# Nanobody replacements against a DjlA N-terminal domain protein

The target was a co-chaperone DjlA N-terminal domain-containing protein from Myxococcota.

Target sequence: MPHPQAMSMLRILAGLSWSDGVLAESERANLERLIGATALDDDERARASAWLSEAVVFDEKLVADLSENQRLATYQAAVRLAIGDLDLAEAERAFLEELRQALDIDADTAREIADGVSRPTG

Starting nanobody, numbered sequentially along the chain: QVQLQESGGGLVQPGGSLRLSCAASGSISSFNAMGWYRQPPGKQREWVATINYRGETKYADSVKGRFAISRDNAKNTVYLQMNDLKPEDTAVYYCNAGRGIRQSWGQGTQVTVSS

This is the structural model for those sequences.
Amino acid sequence: MPHPQAMSMLRILAGLSWSDGVLAESERANLERLIGATALDDDERARASAWLSEAVVFDEKLVADLSENQRLATYQAAVRLAIGDLDLAEAERAFLEELRQALDIDADTAREIADGVSRPTG
Amino acid sequence: QVQLQESGGGLVQPGGSLRLSCAASGSISSFNAMGWYRQPPGKQREWVATINYRGETKYADSVKGRFAISRDNAKNTVYLQMNDLKPEDTAVYYCNAGRGIRQSWGQGTQVTVSS
Repeated sequence: MPHPQAMSMLRILAGLSWSDGVLAESERANLERLIGATALDDDERARASAWLSEAVVFDEKLVADLSENQRLATYQAAVRLAIGDLDLAEAERAFLEELRQALDIDADTAREIADGVSRPTG
Repeated sequence: QVQLQESGGGLVQPGGSLRLSCAASGSISSFNAMGWYRQPPGKQREWVATINYRGETKYADSVKGRFAISRDNAKNTVYLQMNDLKPEDTAVYYCNAGRGIRQSWGQGTQVTVSS
């Protein structure tokens, strides 16, 4: 069963991980874990796994088929990836702000998402 | 709005070399990463090489050891030196530059490796 929205979300997250043109080992491991946790068919899993070794750039068409909830989930996942390495590079910060705008998420909602990610949920 | 223009493509024999250039209409120091992609005949565009603002480089396995990406910020130009060319390197080569989610692409330059 194809999962096209999951593939779009994962490619956006791969784009974040590659945002400064290289994929650090910690970013690779995080992206690999996320791909492994996502329900994908075999063809989709092979394509997503290639992003661990091939540079990925963002494409605005990726957001077109995402629902509002999927857009919010994508942004939350992006913040988790960026914060998880504890050293938010300028490239990642710029990517997150532009992603917020492309996903049509207002600044207050984005701040609530970032605050929730920084503070473990009880 | 920075525009990118590739040059240096052409016809070359197997084992030969070419140097591609990608000239930007403005400063390239503002981009987080620049790179080269290629689209072989009848296939999807694929990544070739990337250089970031710190000068770090990455290459696709198929070109590692044969291709070298570099940049000259004073000339606002990125280069791809392609050595030991093979028929499978035949493609349209595209320059890319990115900052945040925004990407700029060149129009492409044809490289044909054939006897």

All structures and binding outcomes here are computer predictions, not measurements.

## Round 1: N52Y

With N52Y in CDR2, the nanobody was predicted to bind far more weakly. Asn52 had hydrogen-bonded to the backbone of target Asp20, whereas the tyrosine variant could not be placed reliably. The large ring probably did not fit so close to that target loop.

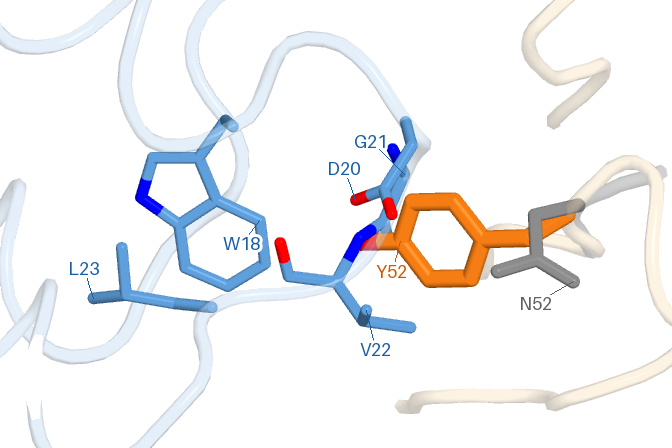
N52Y laid onto the earlier pose near target Asp20 and Gly21, with the old side chain gray, the new one orange and target residues blue. Dashes in these pictures mark polar contacts in a single prediction; the text follows the consensus of the predictions, so the two can differ.

## Round 2: R54T and I101M

Predicted affinity was much lower with R54T and I101M. In CDR2, threonine lost Arg54's salt bridge to target Asp20, and binder Asn52 lost its backbone partner there too. In CDR3, methionine kept Ile101's packing against target Phe58, Phe95, Glu98 and Leu99, and its backbone hydrogen bond to Glu98. Either replacement could have been responsible.

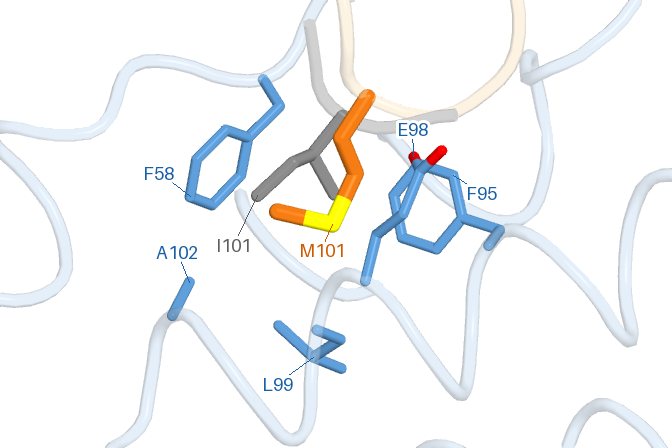
I101M among target Phe58, Phe95, Glu98 and Leu99.

## Round 3: N32K, T50S and E56Y

Together, N32K, T50S and E56Y were predicted to be very harmful. Asn32 in CDR1 had rested on target Ala91, while in CDR2 Thr50 had lain against target Gly21 and Glu56 had grazed Val22. No dependable complex emerged, so the damage could not be traced to one position.

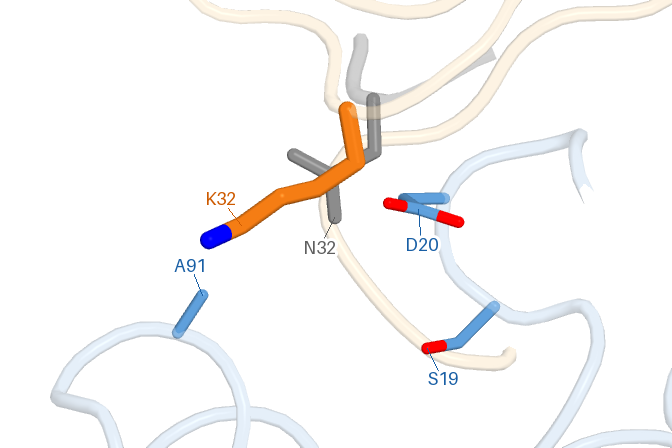
N32K near target Ser19, Asp20 and Ala91.

## Round 4: R54K, G55D and G98Q

R54K, G55D and G98Q left predicted affinity about unchanged. Lys54 dropped the salt bridge to target Asp20, and position 55 stayed clear of the target. In CDR3, Gln98 brushed target Trp18, Ser19, Val57 and Phe95, which glycine had not, and binder Gln103 gained a hydrogen bond to the target's Phe58 backbone. The bridge may have been dispensable, or the gains may have offset it.

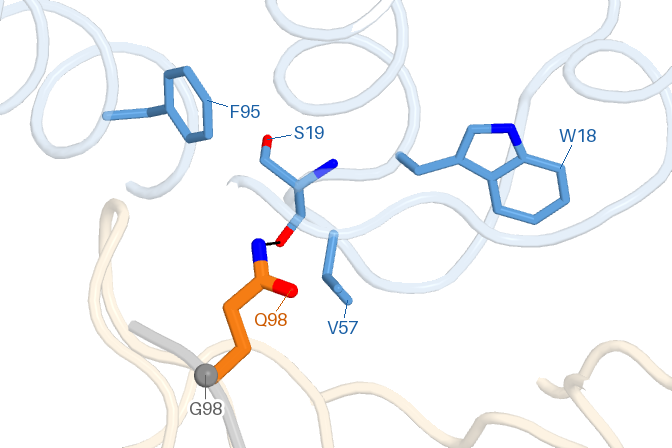
G98Q beside target Trp18, Ser19, Val57 and Phe95.

## Round 5: N32H

N32H was predicted to bind more tightly and became the parent sequence. Like asparagine, histidine packed against Ala91 on a target helix, so the contacts did not explain the gain. Its flat ring may have covered that small side chain better.

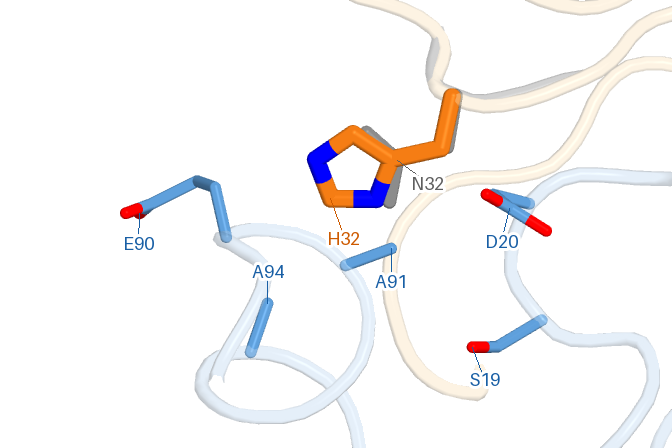
N32H near target Glu90, Ala91 and Ala94.

## Round 6: H32M, G100L and I101L

Combining H32M, G100L and I101L sharply lowered predicted affinity. His32 had sat on target Ala91, Gly100 had skimmed target Ala94, Phe95 and Glu98, and Ile101 had occupied the neighboring hydrophobic patch. With all these helix contacts altered at once, the model found no convincing arrangement.

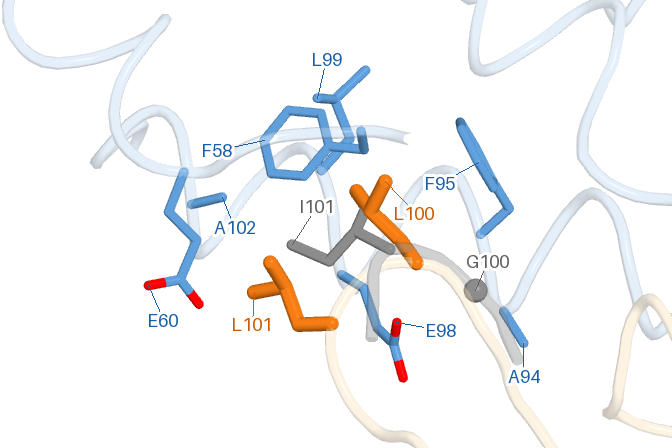
I101L and G100L near target Phe58, Ala94, Phe95, Glu98 and Leu99.

## Round 7: Y53R and G98Q

Predicted affinity was higher with Y53R and G98Q, and both were carried forward. Tyr53 in CDR2 had only grazed target Asp20, but arginine formed a salt bridge with Glu90, a natural match for an acidic surface. Gln98 lightly touched target Ser19 and Val57. Binder Thr50 and Gln103 gained hydrogen bonds to the target backbone at Gly21 and Phe58, respectively, and binder Lys58 settled against Trp18. Neither replacement could be credited alone.

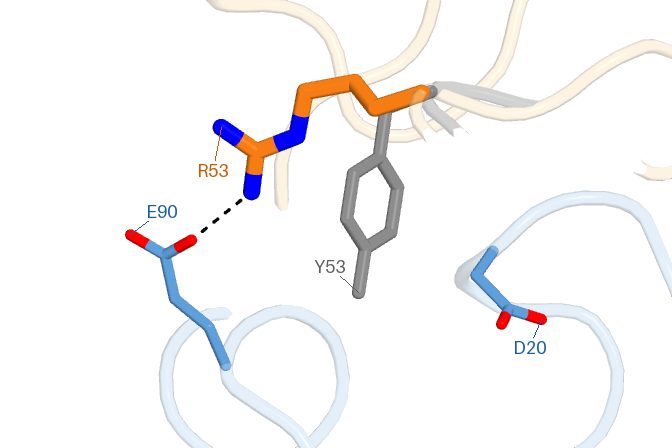
Y53R with target Asp20 and Glu90.

## Round 8: R102Y

R102Y in CDR3 was predicted to be harmless but no help, and was not kept. Tyrosine packed against target Glu98, which arginine had hardly reached, and binder Arg99 gained a salt bridge to that glutamate. Extra contacts evidently did not guarantee a predicted gain.

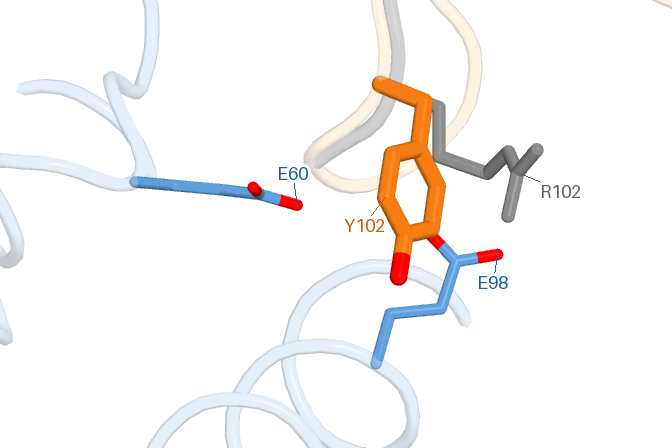
R102Y near target Glu60 and Glu98.

## Round 9: R102P

R102P was predicted to bind much more weakly, and its position on the target was uncertain. Arg102's contact with target Glu98 had been marginal and tyrosine was tolerated, so the backbone was the likelier problem. Proline restricts backbone angles and lacks an amide hydrogen, which may have distorted CDR3 beside Ile101.

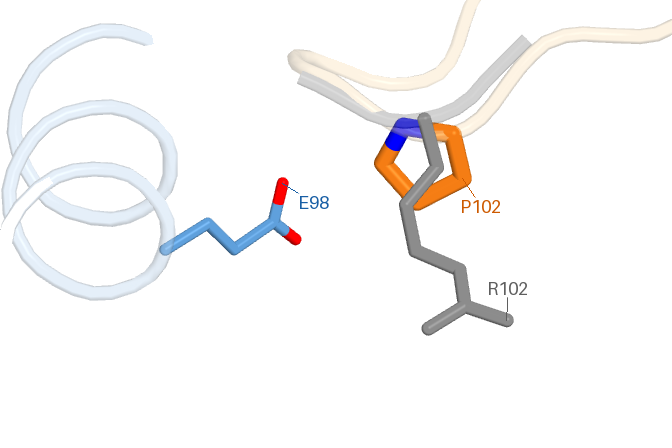
R102P beside target Glu98.

## Round 10: G100D

With G100D, predicted affinity fell steeply and no reliable pose remained. Gly100 had lain close to target Ala94, Phe95 and Glu98. Aspartate would have added bulk there, along with a negative charge near the glutamate.

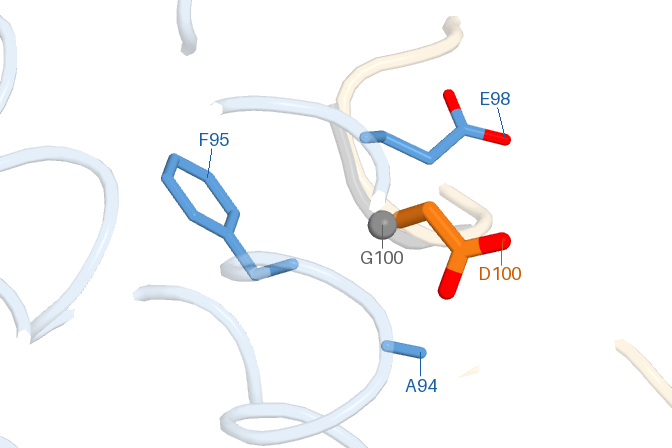
G100D facing target Ala94, Phe95 and Glu98.

## Round 11: T50S and I101F

The pair T50S and I101F was predicted to be very harmful. Ser50 preserved threonine's packing and hydrogen bond at target Gly21, and Phe101 kept isoleucine's contacts while also reaching target Ala102. Binder Asn52 traded its hydrogen bond to the Asp20 backbone for another to the same target residue, and binder Arg102 bridged to target Glu60. The contacts offered no clear explanation, though the missing methyl or the larger ring may have spoiled the fit.

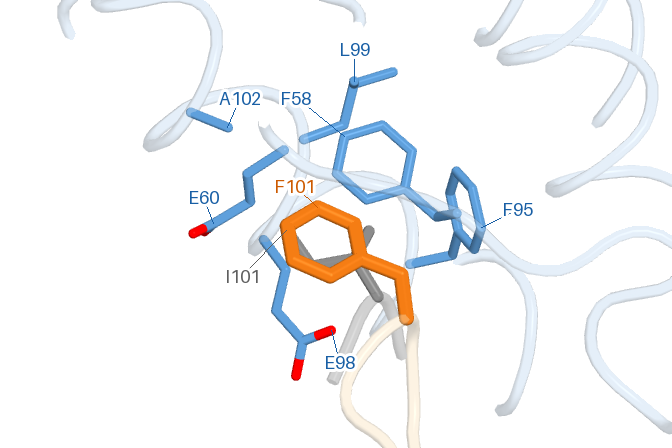
I101F among target Phe58, Phe95, Leu99 and Ala102.

## Round 12: I101L

On its own, I101L was predicted to bind more weakly. Leucine retained the packing on target Phe58, Phe95, Glu98 and Leu99 and the backbone hydrogen bond to Glu98. Since the residues are isomers, shape was the probable cause: isoleucine branches nearer the backbone and may have filled the patch better.

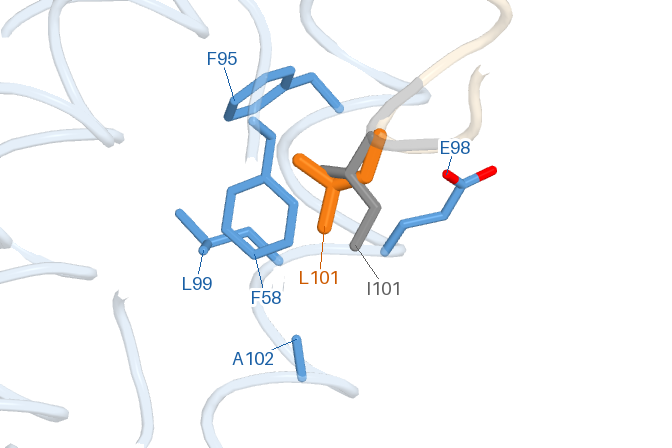
I101L among target Phe58, Phe95, Glu98 and Leu99.

## Round 13: R53K

R53K made no appreciable difference to predicted affinity, and the parent sequence stood. Lysine maintained the salt bridge to target Glu90, suggesting that nothing here depended specifically on arginine's guanidinium group.

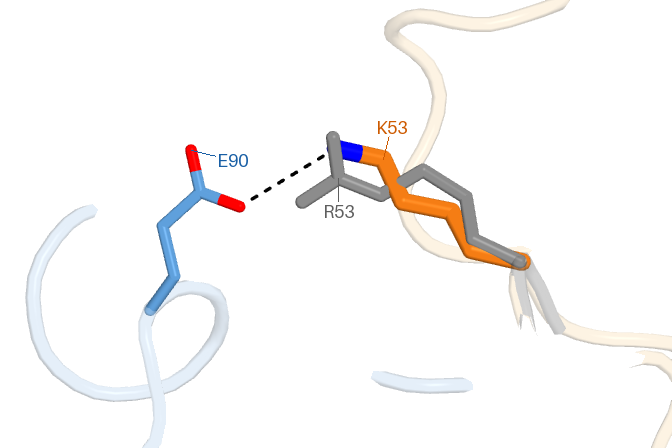
R53K beside target Glu90.

## Round 14: E56Y

Predicted affinity was lower with E56Y. Glu56 had sat near the similarly charged target Asp20, and tyrosine removed that pairing while just brushing target Val22. Relieving repulsion should ordinarily help, so the contacts left this result unexplained.

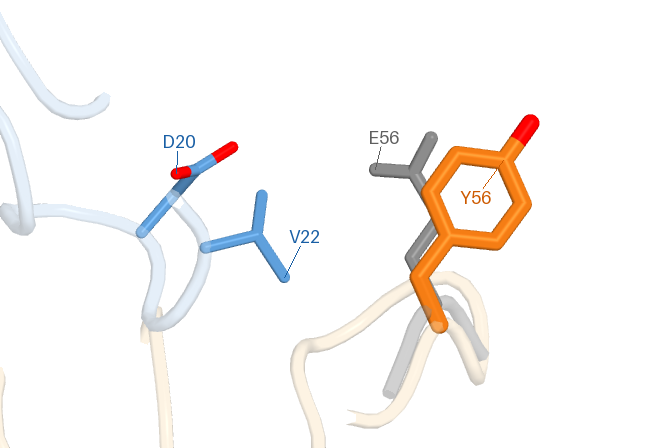
E56Y near target Asp20 and Val22.

## Round 15: G100L

G100L alone was predicted to bind far more weakly, with no trustworthy pose. Uncharged leucine thus fared like aspartate in place of the glycine beside target Ala94, Phe95 and Glu98. This pointed to a lack of room, or a backbone conformation that needed glycine. It could also have accounted for round 6.

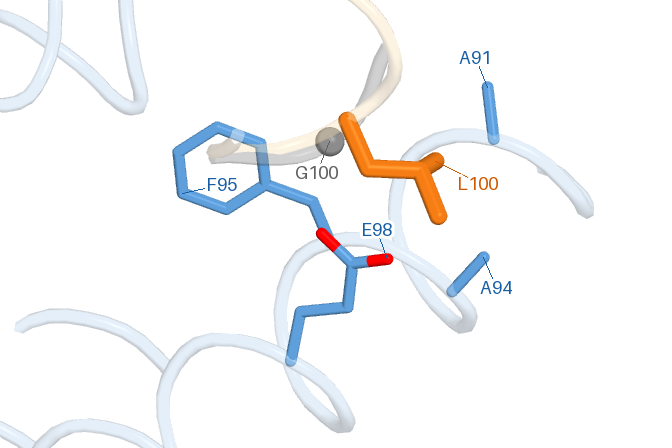
G100L facing target Ala91, Ala94, Phe95 and Glu98.

## Round 16: H32N and I101L

H32N with I101L brought a large drop in predicted affinity. Both residues kept their predecessors' contacts, but binder Ala33 lost its packing on target Asp20 and Thr50 its hydrogen bond to target Gly21. New links from binder Arg102 to target Glu60 and Glu98 did not compensate. The loss exceeded that of I101L alone, again favoring histidine at 32.

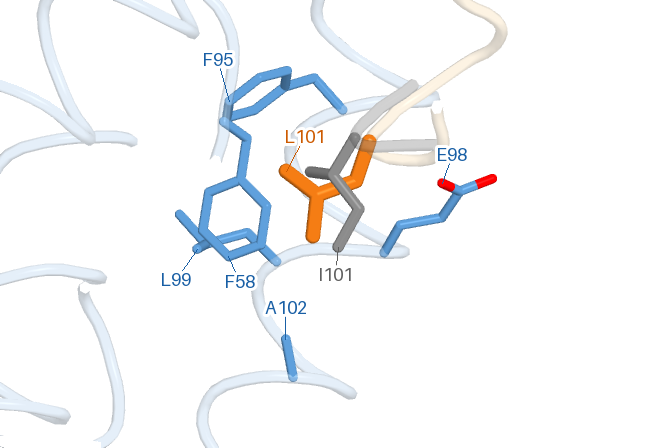
I101L with target Phe58, Phe95, Glu98, Leu99 and Ala102.

## Round 17: M34L, R53S and K58Q

M34L, R53S and K58Q were jointly predicted to be helpful, and all were kept. In CDR2, Gln58 retained lysine's packing on target Trp18 and Val22 and added a hydrogen bond to the Leu23 backbone. Position 34 in CDR1 remained out of contact. Ser53 gave up the salt bridge to target Glu90, and Asn52 lost its hydrogen bond to the target's Asp20 backbone. The glutamine amide was a plausible source of the gain, but was never tested alone.

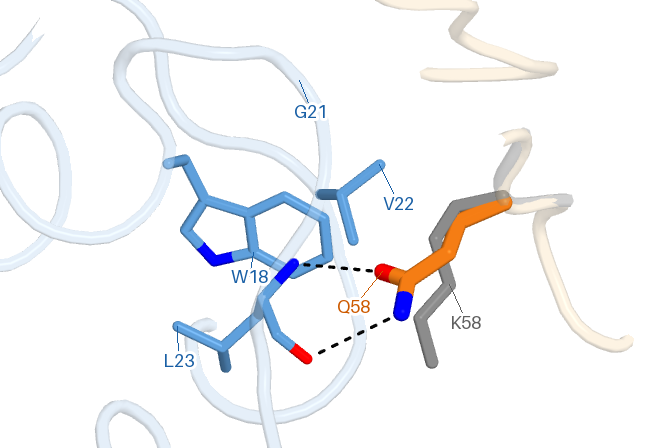
K58Q beside target Trp18, Val22 and Leu23.

## The final design

The best design came from round 17 and carried N32H, M34L, Y53S, K58Q and G98Q relative to the start. Its interface was modelled with confidence, and its predicted affinity was far higher.

Final sequence: QVQLQESGGGLVQPGGSLRLSCAASGSISSFHALGWYRQPPGKQREWVATINSRGETQYADSVKGRFAISRDNAKNTVYLQMNDLKPEDTAVYYCNAQRGIRQSWGQGTQVTVSS

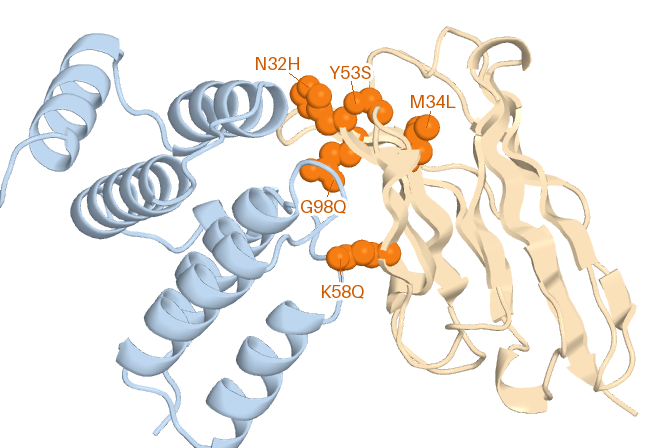
The final complex, with the target pale blue, the binder pale orange and side chains that differ from the start as orange spheres.

## What this target wants from a binder

Along the target helix, the predictions favored isoleucine at binder 101, against target Phe58, Phe95 and Glu98, with glycine before it. They also favored histidine at 32, which in the final model packed on target Glu90 and Ala91 and hydrogen-bonded to Glu90. Binder Arg99 and Arg102 paired with Glu90 and Glu98, although tyrosine served equally at 102 and the final design did without a charge at 53.

At the target's Asp20 to Leu23 loop, the favored design used compact residues for packing (Ala33 and Asn52) and polar ones for backbone hydrogen bonds (Thr50 and Gln58), with Arg54 bridging to Asp20. Binder Trp47, in the framework, covered target Trp18, Glu54 and Ala55, and binder Gln103 engaged target Val57 and the Phe58 backbone.

The predictions argued against tyrosine at binder 52 or 56, aspartate or leucine at 100, leucine at 101 and proline at 102. Methionine and phenylalanine at 101 were also suspect, though tried only in combination. Overall, they appeared to favor close fit over added bulk or additional salt bridges.